# Tuning an antibody against a Pseudomonas reverse transcriptase domain-containing protein

The target sequence, possibly a single domain of this protein: MTSFYLRGVQTIPCMSIFAEEFLPKISCFNSLTRDLRKASIEVKHLVFLDNKIFIDPSSVRQLQREFGQELRGIRYSTEGRVTRNTVTIREVDVVWLTQVKEQDQ

The starting antibody Fv, with heavy and light chains: VH: EVQLVESGAEVKKPGSSVKVSCKASGDIFSSLDISWVRQAPGQGLEWMGGIVTLFDTTNYAQKFQGRVTITADESTSTAYMELSSLRSEDTAVYYCARKRYVDVGGGRYESGGLVWGQGTTVTVSS VL: QSALTQPASVSGSLGQSVTISCTGSSSDVGRLYGLSWYQQHPGKAPNLMIYDTNRASGVSNRFSGSKSGNTASLTISGLQAEDEADYYCSSLLNIDIYVFGGGTKLTVL

A model of the two together, with the target as the first chain:
């Protein structure tokens, strides 16, 4: 139980997270990052706490070529005019952003 | 819902080629994910190959490698399957099928099976 | 033989239940990635019934899907005459290569 001085109010921690729960995830994340870079995939952002590696869209063909047998779970989400494309490799999300195609068909 | 419309029935002579088109409409994504599946009379479904324009990849079942060519045109949302060196055994209904995306809330879409065209009957006879 | 194994035929009486199995024969196919079930009436295109274990939109709640290990099951309860059709399972080897089961003819007695 940790307390601290914040306007004289004692706060109770909501939850503690053990480092052991993150160590295997960090190892997998870093290993995949290295393998992506070895395969000449342009890594743009690493967002470990969200379990996401963002790659440049120009690398998507190379991603399929080198990791095609490991790709799982194609899924999309839209945020304004941008589509977030997500696949999973070794339980890590690999993400790239493209423009939303507006169709009335 | 995405709708798939295939080109009309064809009667072909042995040794010739056939090209079947498949136009997708009502799709909110620019990439095409189209498979071609055939069904000979009284037989089961047989995957021939597919194209995924998101990855710029085309895959063919080994049985058809060398005889089948699958292409796509994203600007018209149309895929094509061409089968060459036709034989009587190629008499079948040829379906196109598109990976179906399901809205799971919050603007997110996940894949959920296939949507099918109406089928194109190709008859190979002398 | 198909990497997804289905019985060639099953039968059941009106109002009863039947179950159609689909078993993957290798480690890749046995994961049943992208599992789907299709119904096909004579002269018609296949129609999606179940994706993974979820009913597709507009499909009667008499149809249900399950999977365990390398085996998936399609269960049809309260059999009706219109349920007589061919049923196919499918799976993905990877993100863009499909495998279909050999199909099961359902006869309603």
């Amino acid at each position: 139980m940790t307390s601290f001085y914040l306007r004289g109010v004692q706060t109770i921690p909501c939850m503690s997270i053990f480092a052991e729960e993150f160590l295997p995830k960090i190892s997998c994340f870093n290993s995949l990052t290295r393998d992506l870079r070895k395969a000449s995939i342009e890594v743009k952002h690493l967002v470990f706490l969200d379990n996401k590696i963002f790659i440049d869209p120009s690398s998507v063909r190379q991603l399929q070529r080198e990791f095609g047998q490991e790709l799982r779970g194609i899924r999309y989400s839209t945020e304004g005019r941008v589509t977030r494309n997500t696949v999973t490799i070794r339980e890590v999300d690999v993400v790239w952003l493209t423009q939303v195609k507006e169709q009335d068909q | 819902e995405v709708q798939l419309v295939e080109s009309g029935a064809e009667v072909k002579k042995p040794g010739s080629s056939v090209k079947v088109s498949c136009k997708a409409s009502g799709d909110i994504f620019s990439s095409l994910d189209i498979s071609w599946v055939r069904q000979a009379p009284g037989q089961g479904l047989e995957w021939m190959g597919g194209i995924v324009t998101l990855f710029d990849t085309t895959n063919y079942a080994q049985k058809f490698q060398g005889r089948v060519t699958i292409t796509a045109d994203e600007s018209t949302s149309t895929a094509y399957m061409e089968l060459s060196s036709l034989r009587s055994e190629d008499t079948a209904v040829y379906y196109c099928a598109r990976k179906r995306y399901v809205d799971v809330g919050g603007g997110r879409y996940e894949s959920g099976g296939l949507v099918w065209g109406q089928g194109t009957t190709v008859t190979v006879s002398s | 033989q198909s990497a997804l194994t289905q019985p060639a035929s099953v039968s059941g009486s009106l109002g009863q239940s039947v179950t159609i199995s689909c078993t993957g024969s290798s480690s890749d196919v046995g994961r049943l990635y992208g599992l789907s079930w299709y119904q096909q009436h004579p002269g018609k295109a296949p129609n999606l019934m179940i994706y993974d274990t979820n009913r597709a939109s507009g499909v009667s709640n008499r149809f249900s899907g399950s999977k365990s290990g390398n085996t998936a099951s399609l269960t049809i309860s309260g059999l009706q005459a219109e349920d007589e059709a061919d049923y196919y399972c499918s799976s993905l080897l990877n993100i863009d290569i499909y495998v279909f089961g050999g199909g099961t003819k359902l006869t309603v007695l």

Numbering is sequential along each chain. The site spans a target helix carrying Val60, Arg61 and Gln64, a loop from Leu71 to Ile74, and strands bearing Arg75, Tyr76 and Trp96. At the start, heavy-chain CDR-H2 covers a largely hydrophobic patch, CDR-H3 pairs with the Tyr76 strand, and the light chain meets the loop.

All structures and binding outcomes here are computed estimates, and none has been measured. Each trial edits the template, meaning the best design so far.

## 1. Heavy-chain F29Y

How does predicted affinity change with F29Y?

Result: It falls. In CDR-H1, Phe29 rests against target Tyr76. Tyrosine adds only a hydroxyl, but the variant cannot be placed reliably, so contacts do not explain the drop.

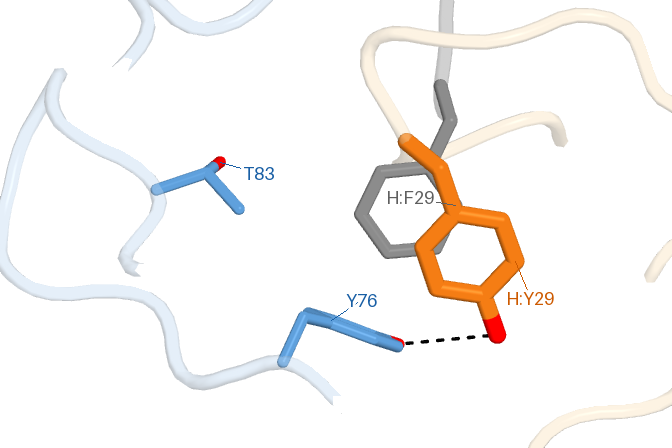
Heavy-chain F29Y near target Tyr76 and Thr83, with the old side chain gray, the new one orange and target residues blue. The close-ups each come from a single predicted structure, whose polar contacts are dashed; the discussion ignores those that don't recur across predictions.

## 2. Heavy-chain T57A

Does T57A show enhanced predicted affinity over the template?

Result: No, it is comparable, and the template stays. Thr57 in CDR-H2 touches target Gln64. The variant's structure is too uncertain to say what the smaller alanine does.

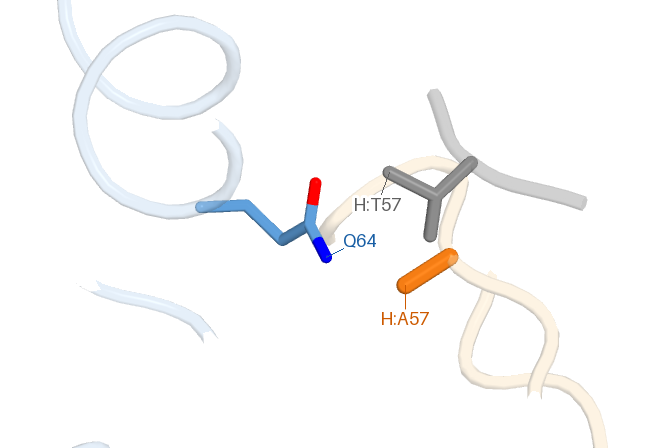
Heavy-chain T57A beside target Gln64.

## 3. Heavy-chain V52F + T57A + R108Y

Does V52F + T57A + R108Y compromise predicted binding?

Result: It doesn't; it strengthens it greatly, and all three edits enter the template. In CDR-H2, Val52 has no stable contact, whereas Phe52 reaches target Ile74, a good hydrophobic partner. Heavy-chain Ala57 keeps the contact with target Gln64.

In CDR-H3, Arg108 lies against target Ser77, while Tyr108 takes over the backbone hydrogen bond to target Tyr76 from heavy-chain Tyr109. Heavy-chain Glu110 gains a backbone bond to target Ile74, and heavy-chain Gly107 loses one to target Thr78. Better packing and shifted strand pairing may both help, but no single edit can take the credit.

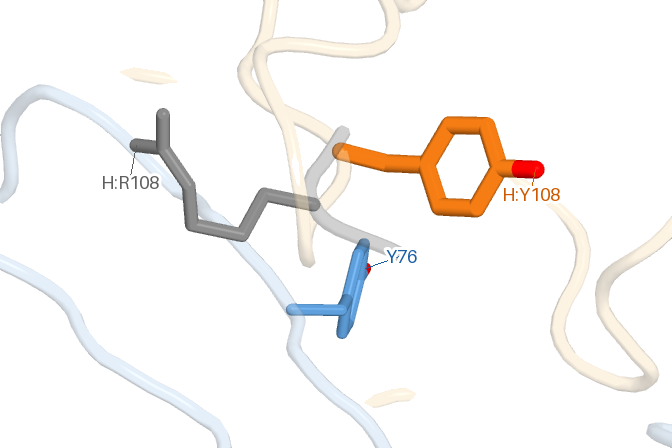
Heavy-chain R108Y beside target Tyr76, with the old binder overlaid on the new pose.

## 4. Heavy-chain Y108G

Is Y108G likely to strengthen binding?

Result: No, it is predicted to weaken it. Glycine only grazes target Tyr76 and Ser77. The backbone bond to Tyr76 returns to heavy-chain Tyr109, and heavy-chain Glu110 loses its backbone pairing with target Ile74. Flexible glycine probably holds this alignment less well than tyrosine.

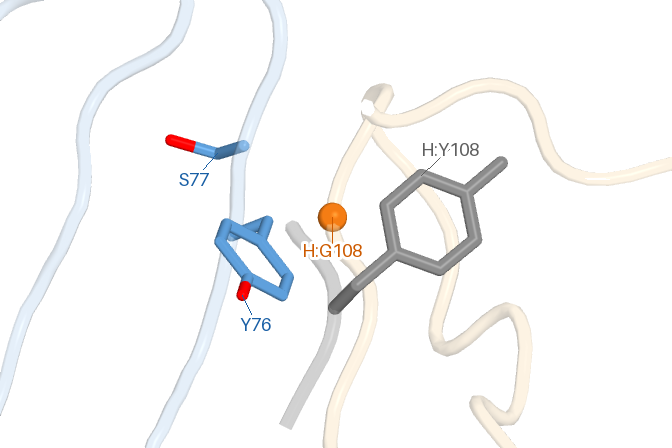
Heavy-chain Y108G near target Tyr76 and Ser77, with the old binder overlaid on the new pose.

## 5. Heavy-chain I28R + S30R + G107L

True or false: I28R + S30R + G107L and the template are predicted to bind about equally?

Result: True, and the template stays. In CDR-H1, Ile28 brushes target Asp104, while Arg28 finds no lasting partner. Heavy-chain Ser30 hydrogen-bonds to Asp104 through its backbone, while Arg30 only skims target Tyr76 and Gln105.

Leu107 in CDR-H3 replaces glycine's faint contact with packing against target Arg75 and Tyr76, but heavy-chain Asp56 loses its salt bridge to target Arg61. Gains and losses may cancel.

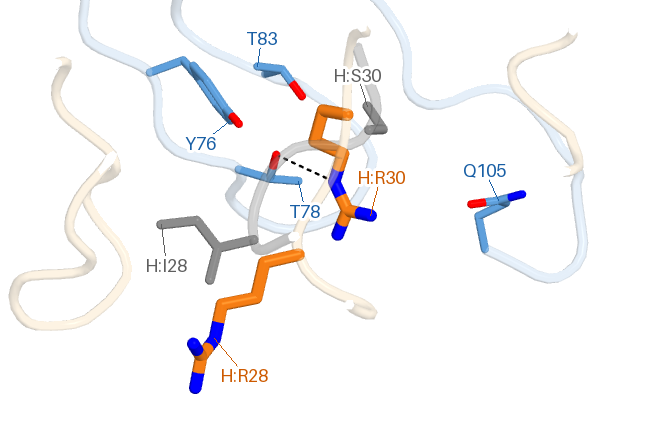
Heavy-chain I28R + S30R near target Tyr76, Thr78, Thr83 and Gln105, with the old binder overlaid on the new pose.

## 6. Heavy-chain S30N + S31D + Y108G

Does S30N + S31D + Y108G strengthen binding?

Result: No, predicted binding gets weaker. In CDR-H1, Asn30 gives up serine's hold on target Asp104, while Asp31 turns a marginal contact with target Tyr76 into a hydrogen bond. Heavy-chain Gly108 again shifts the strand pairing. That edit is unfavorable alone and could explain the decline, leaving the other two unresolved.

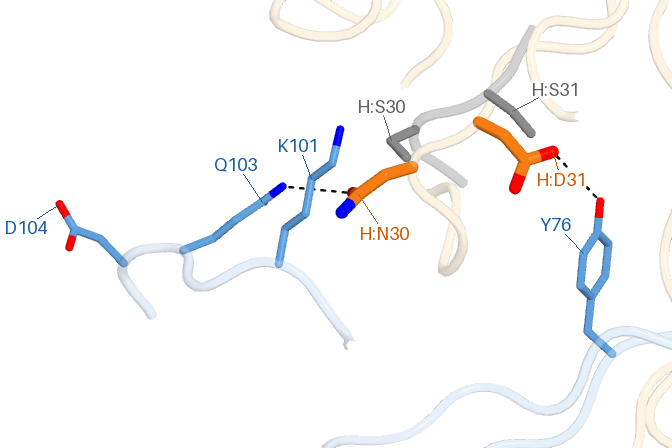
Heavy-chain S30N + S31D near target Tyr76, Lys101, Gln103 and Asp104.

## 7. Heavy-chain F29Y

How does predicted affinity change with F29Y on the current template?

Result: It rises, and the edit is carried forward. The ring still lies against target Tyr76, and tyrosine adds a hydrogen bond to target Asn85. The same edit fares worse in trial 1, so its benefit appears to depend on the surroundings created in trial 3.

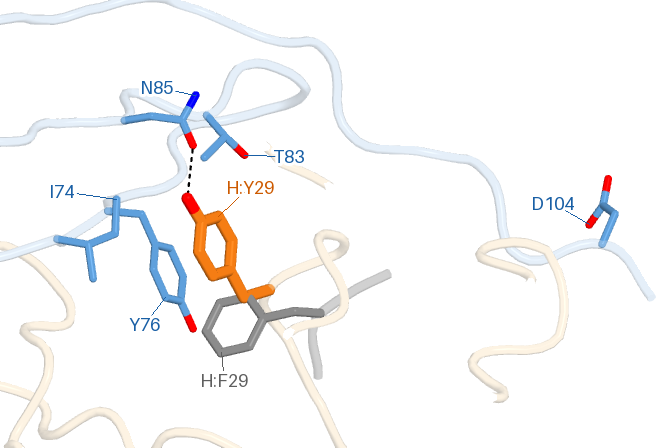
Heavy-chain F29Y among target Ile74, Tyr76, Thr83, Asn85 and Asp104.

## 8. Heavy-chain L54V

Does L54V show enhanced predicted affinity over the template?

Result: No, it is diminished. Both side chains at this CDR-H2 position touch target Trp96, but with valine the bond from heavy-chain Tyr29 to target Asn85 disappears, as does heavy-chain Tyr108's packing against target Tyr76. The shorter side chain may change how neighboring loops sit.

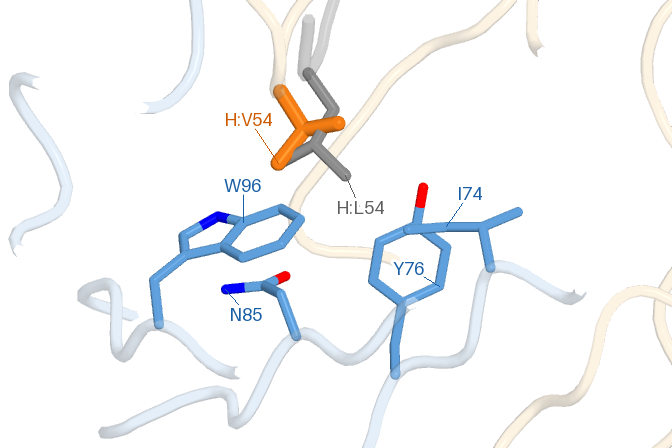
Heavy-chain L54V near target Ile74, Tyr76, Asn85 and Trp96.

## 9. Light-chain Y33D

Does Y33D compromise binding?

Result: Yes, predicted binding is compromised. Tyr33 in CDR-L1 lies along target Arg72 and hydrogen-bonds to the backbone of target Gly73. Aspartate complements arginine's charge, yet hardly reaches it and loses the hydrogen bond. It is probably too short.

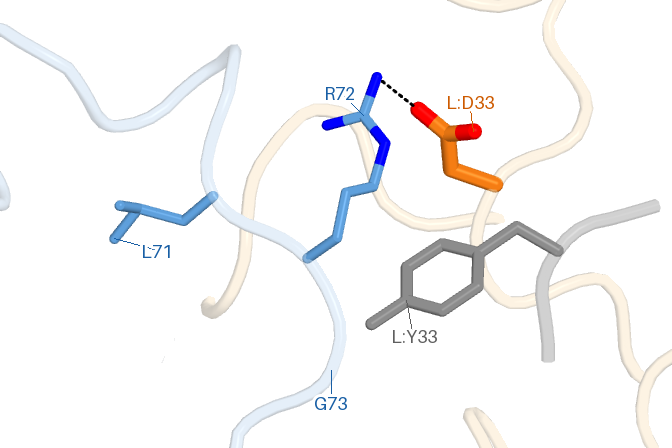
Light-chain Y33D beside target Leu71, Arg72 and Gly73.

## 10. Heavy-chain Y29S + light-chain L93W + light-chain N94E

Is Y29S + L93W + N94E likely to strengthen binding?

Result: No, it is predicted to weaken it greatly. Heavy-chain Ser29 still touches target Tyr76 but lacks the bond to Asn85. In CDR-L3, Trp93 loses leucine's backbone hydrogen bond to target Arg72 and only brushes target Gln69. Light-chain Glu94 contacts target Gly68 and Gln69 without asparagine's hydrogen bond to the latter. Each position loses a polar interaction, so the blame cannot be assigned to one.

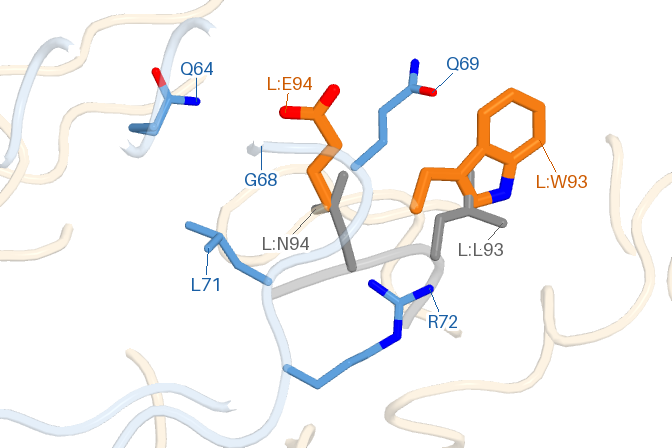
Light-chain L93W + N94E near target Gln64, Gly68, Gln69, Leu71 and Arg72.

## 11. Heavy-chain Y108G

True or false: Y108G and the template, which now carries heavy-chain Tyr29, bind about equally?

Result: False; the variant is predicted to bind worse. Heavy-chain Tyr108 both packs against target Tyr76 and pairs with its backbone. With glycine, both roles pass to heavy-chain Tyr109, which leaves target Arg75. The recurring shift suggests that the ring at 108 helps align CDR-H3.

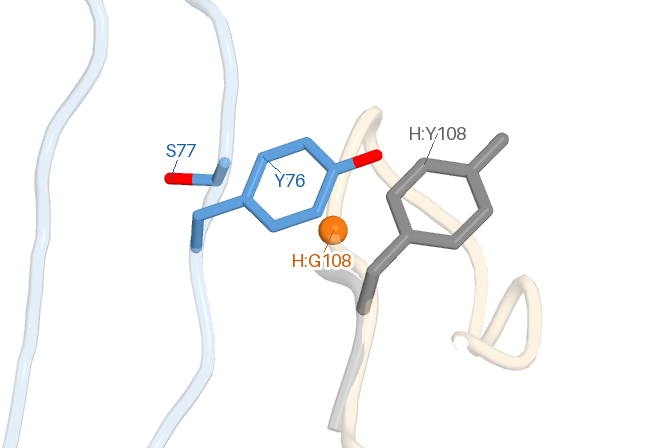
Heavy-chain Y108G beside target Tyr76 and Ser77.

## 12. Light-chain I95T

Does I95T strengthen binding?

Result: No, modelled binding gets weaker. Ile95 in CDR-L3 nestles against target Leu71, Arg72 and Ile74. Threonine keeps only Leu71 of these and adds a hydrogen bond to target Gln64, which apparently does not repay the lost nonpolar packing.

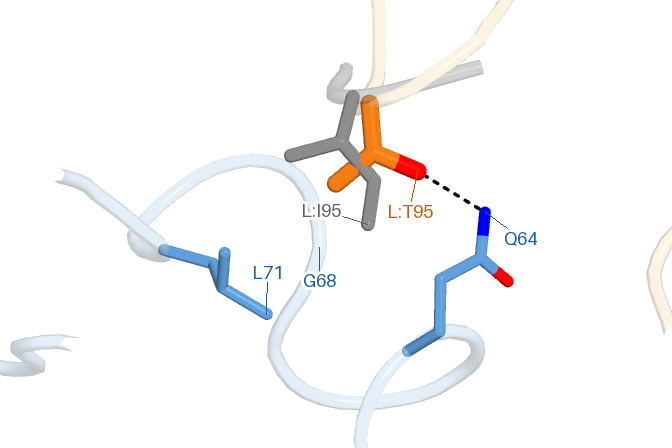
Light-chain I95T near target Gln64, Gly68 and Leu71, with the old binder overlaid on the new pose.

## 13. Light-chain Y33W

How does predicted affinity change with Y33W?

Result: It falls. Tryptophan covers target Leu71 and Arg72 but lacks tyrosine's bond to target Gly73. Heavy-chain Glu110 also loses its side-chain bonds to that loop. Together with Y33D, this suggests that the position needs a well-placed hydroxyl as well as a ring.

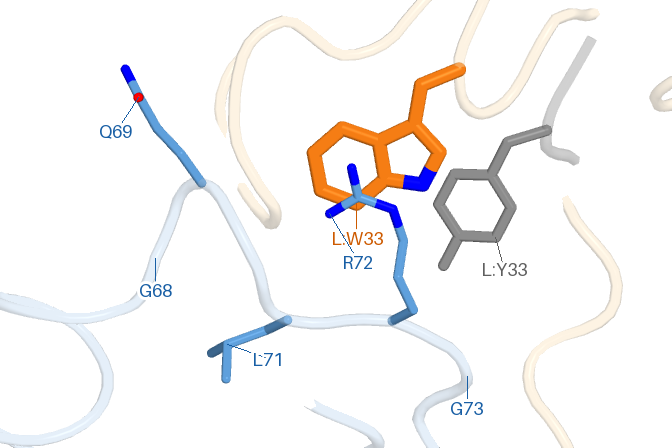
Light-chain Y33W near target Gly68, Gln69, Leu71, Arg72 and Gly73.

## 14. Heavy-chain L54Y

Does L54Y show enhanced predicted affinity over the template?

Result: No, it is sharply diminished. Tyrosine keeps leucine's contact with target Trp96, adds target Ile74 and Asn85, and hydrogen-bonds to the backbone of target Arg75. Light-chain Leu93 loses its bond to target Arg72, but the contacts do not readily explain so large a drop. Crowding or the cost of burying a hydroxyl may contribute.

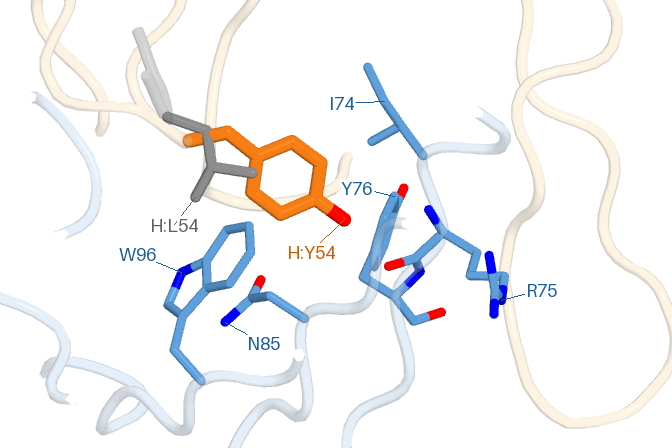
Heavy-chain L54Y among target Ile74, Arg75, Tyr76, Asn85 and Trp96.

## 15. Heavy-chain E110V

Does E110V compromise binding?

Result: Yes, predicted binding is severely compromised. In CDR-H3, the Glu110 side chain hydrogen-bonds to the backbone of target Gly73 and Ile74. Valine preserves the backbone pairing with Ile74 and touches target Ile74 and Tyr76, but its side chain cannot accept hydrogen bonds. The carboxylate probably anchors the target loop.

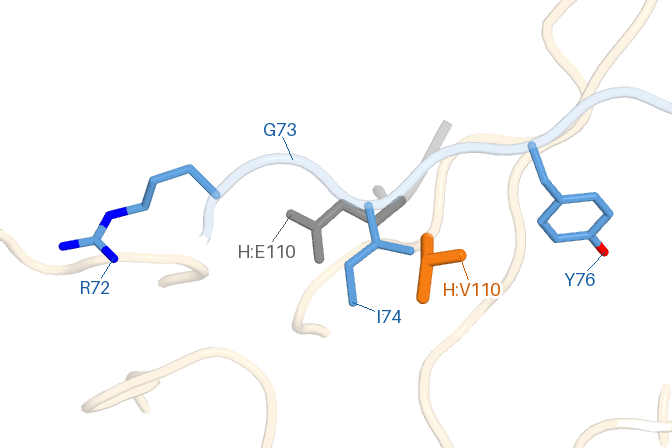
Heavy-chain E110V near target Arg72, Gly73, Ile74 and Tyr76.

## 16. Light-chain D96F

Is D96F likely to strengthen binding?

Result: Yes, it is predicted to, and the edit joins the template. Asp96 in CDR-L3 hydrogen-bonds to target Gln64, whereas phenylalanine spreads across target Gln64, Gly68 and Leu71. Heavy-chain Phe55 also gains contact with target Ile74 and Val87. A ring probably suits this partly nonpolar surface better than a charge.

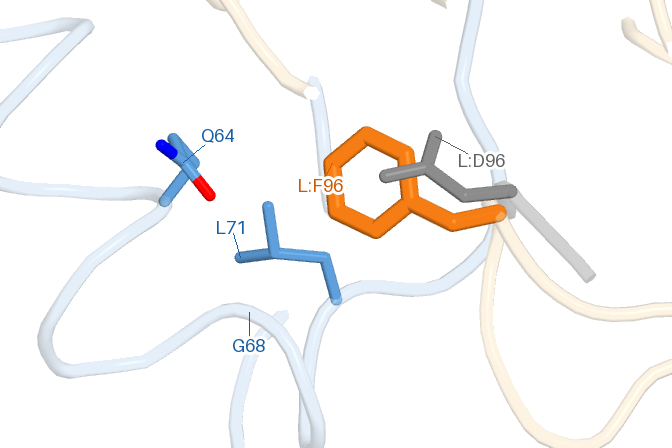
Light-chain D96F beside target Gln64, Gly68 and Leu71.

## The resulting design

The best design carries heavy-chain F29Y + V52F + T57A + R108Y and light-chain D96F. It is predicted to bind far better than the start, and its interface is modelled with confidence.

Its sequence: VH: EVQLVESGAEVKKPGSSVKVSCKASGDIYSSLDISWVRQAPGQGLEWMGGIFTLFDATNYAQKFQGRVTITADESTSTAYMELSSLRSEDTAVYYCARKRYVDVGGGYYESGGLVWGQGTTVTVSS VL: QSALTQPASVSGSLGQSVTISCTGSSSDVGRLYGLSWYQQHPGKAPNLMIYDTNRASGVSNRFSGSKSGNTASLTISGLQAEDEADYYCSSLLNIFIYVFGGGTKLTVL

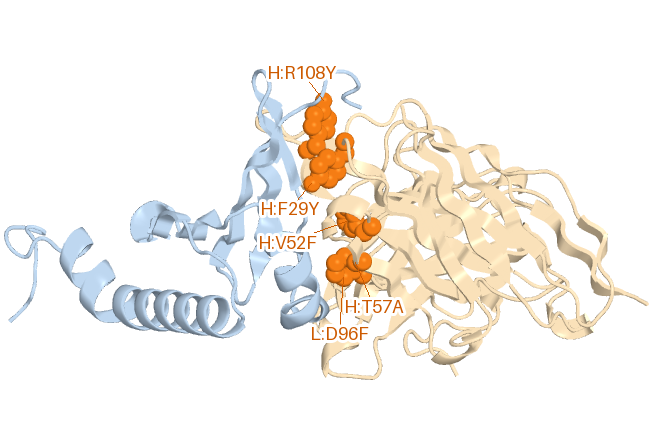
The whole final complex, with the target pale blue, the binder pale orange and side chains that differ from the start as orange spheres.

## What this target wants from a binder

The predictions favor hydrophobic cover around target Leu71, Ile74 and Trp96. Phenylalanines at heavy-chain 52 and 55 and light-chain 96 supply it, together with heavy-chain Leu54 and light-chain Ile95. Along the target's Tyr76 strand, they favor heavy-chain Tyr108 with its backbone pairing and, in that setting, heavy-chain Tyr29 reaching target Asn85.

They also favor side chains that hydrogen-bond to the target loop's backbone, namely heavy-chain Glu110 and light-chain Tyr33. Heavy-chain Asp56 forms a salt bridge with target Arg61, though no edit tests it directly.

The predictions argue against glycine at heavy-chain 108, removing the carboxylate at heavy-chain 110, valine or tyrosine at heavy-chain 54, aspartate or tryptophan at light-chain 33, and polar threonine at light-chain 95. Extra contacts alone do not guarantee better predicted binding, and an edit's value can depend on the template that receives it.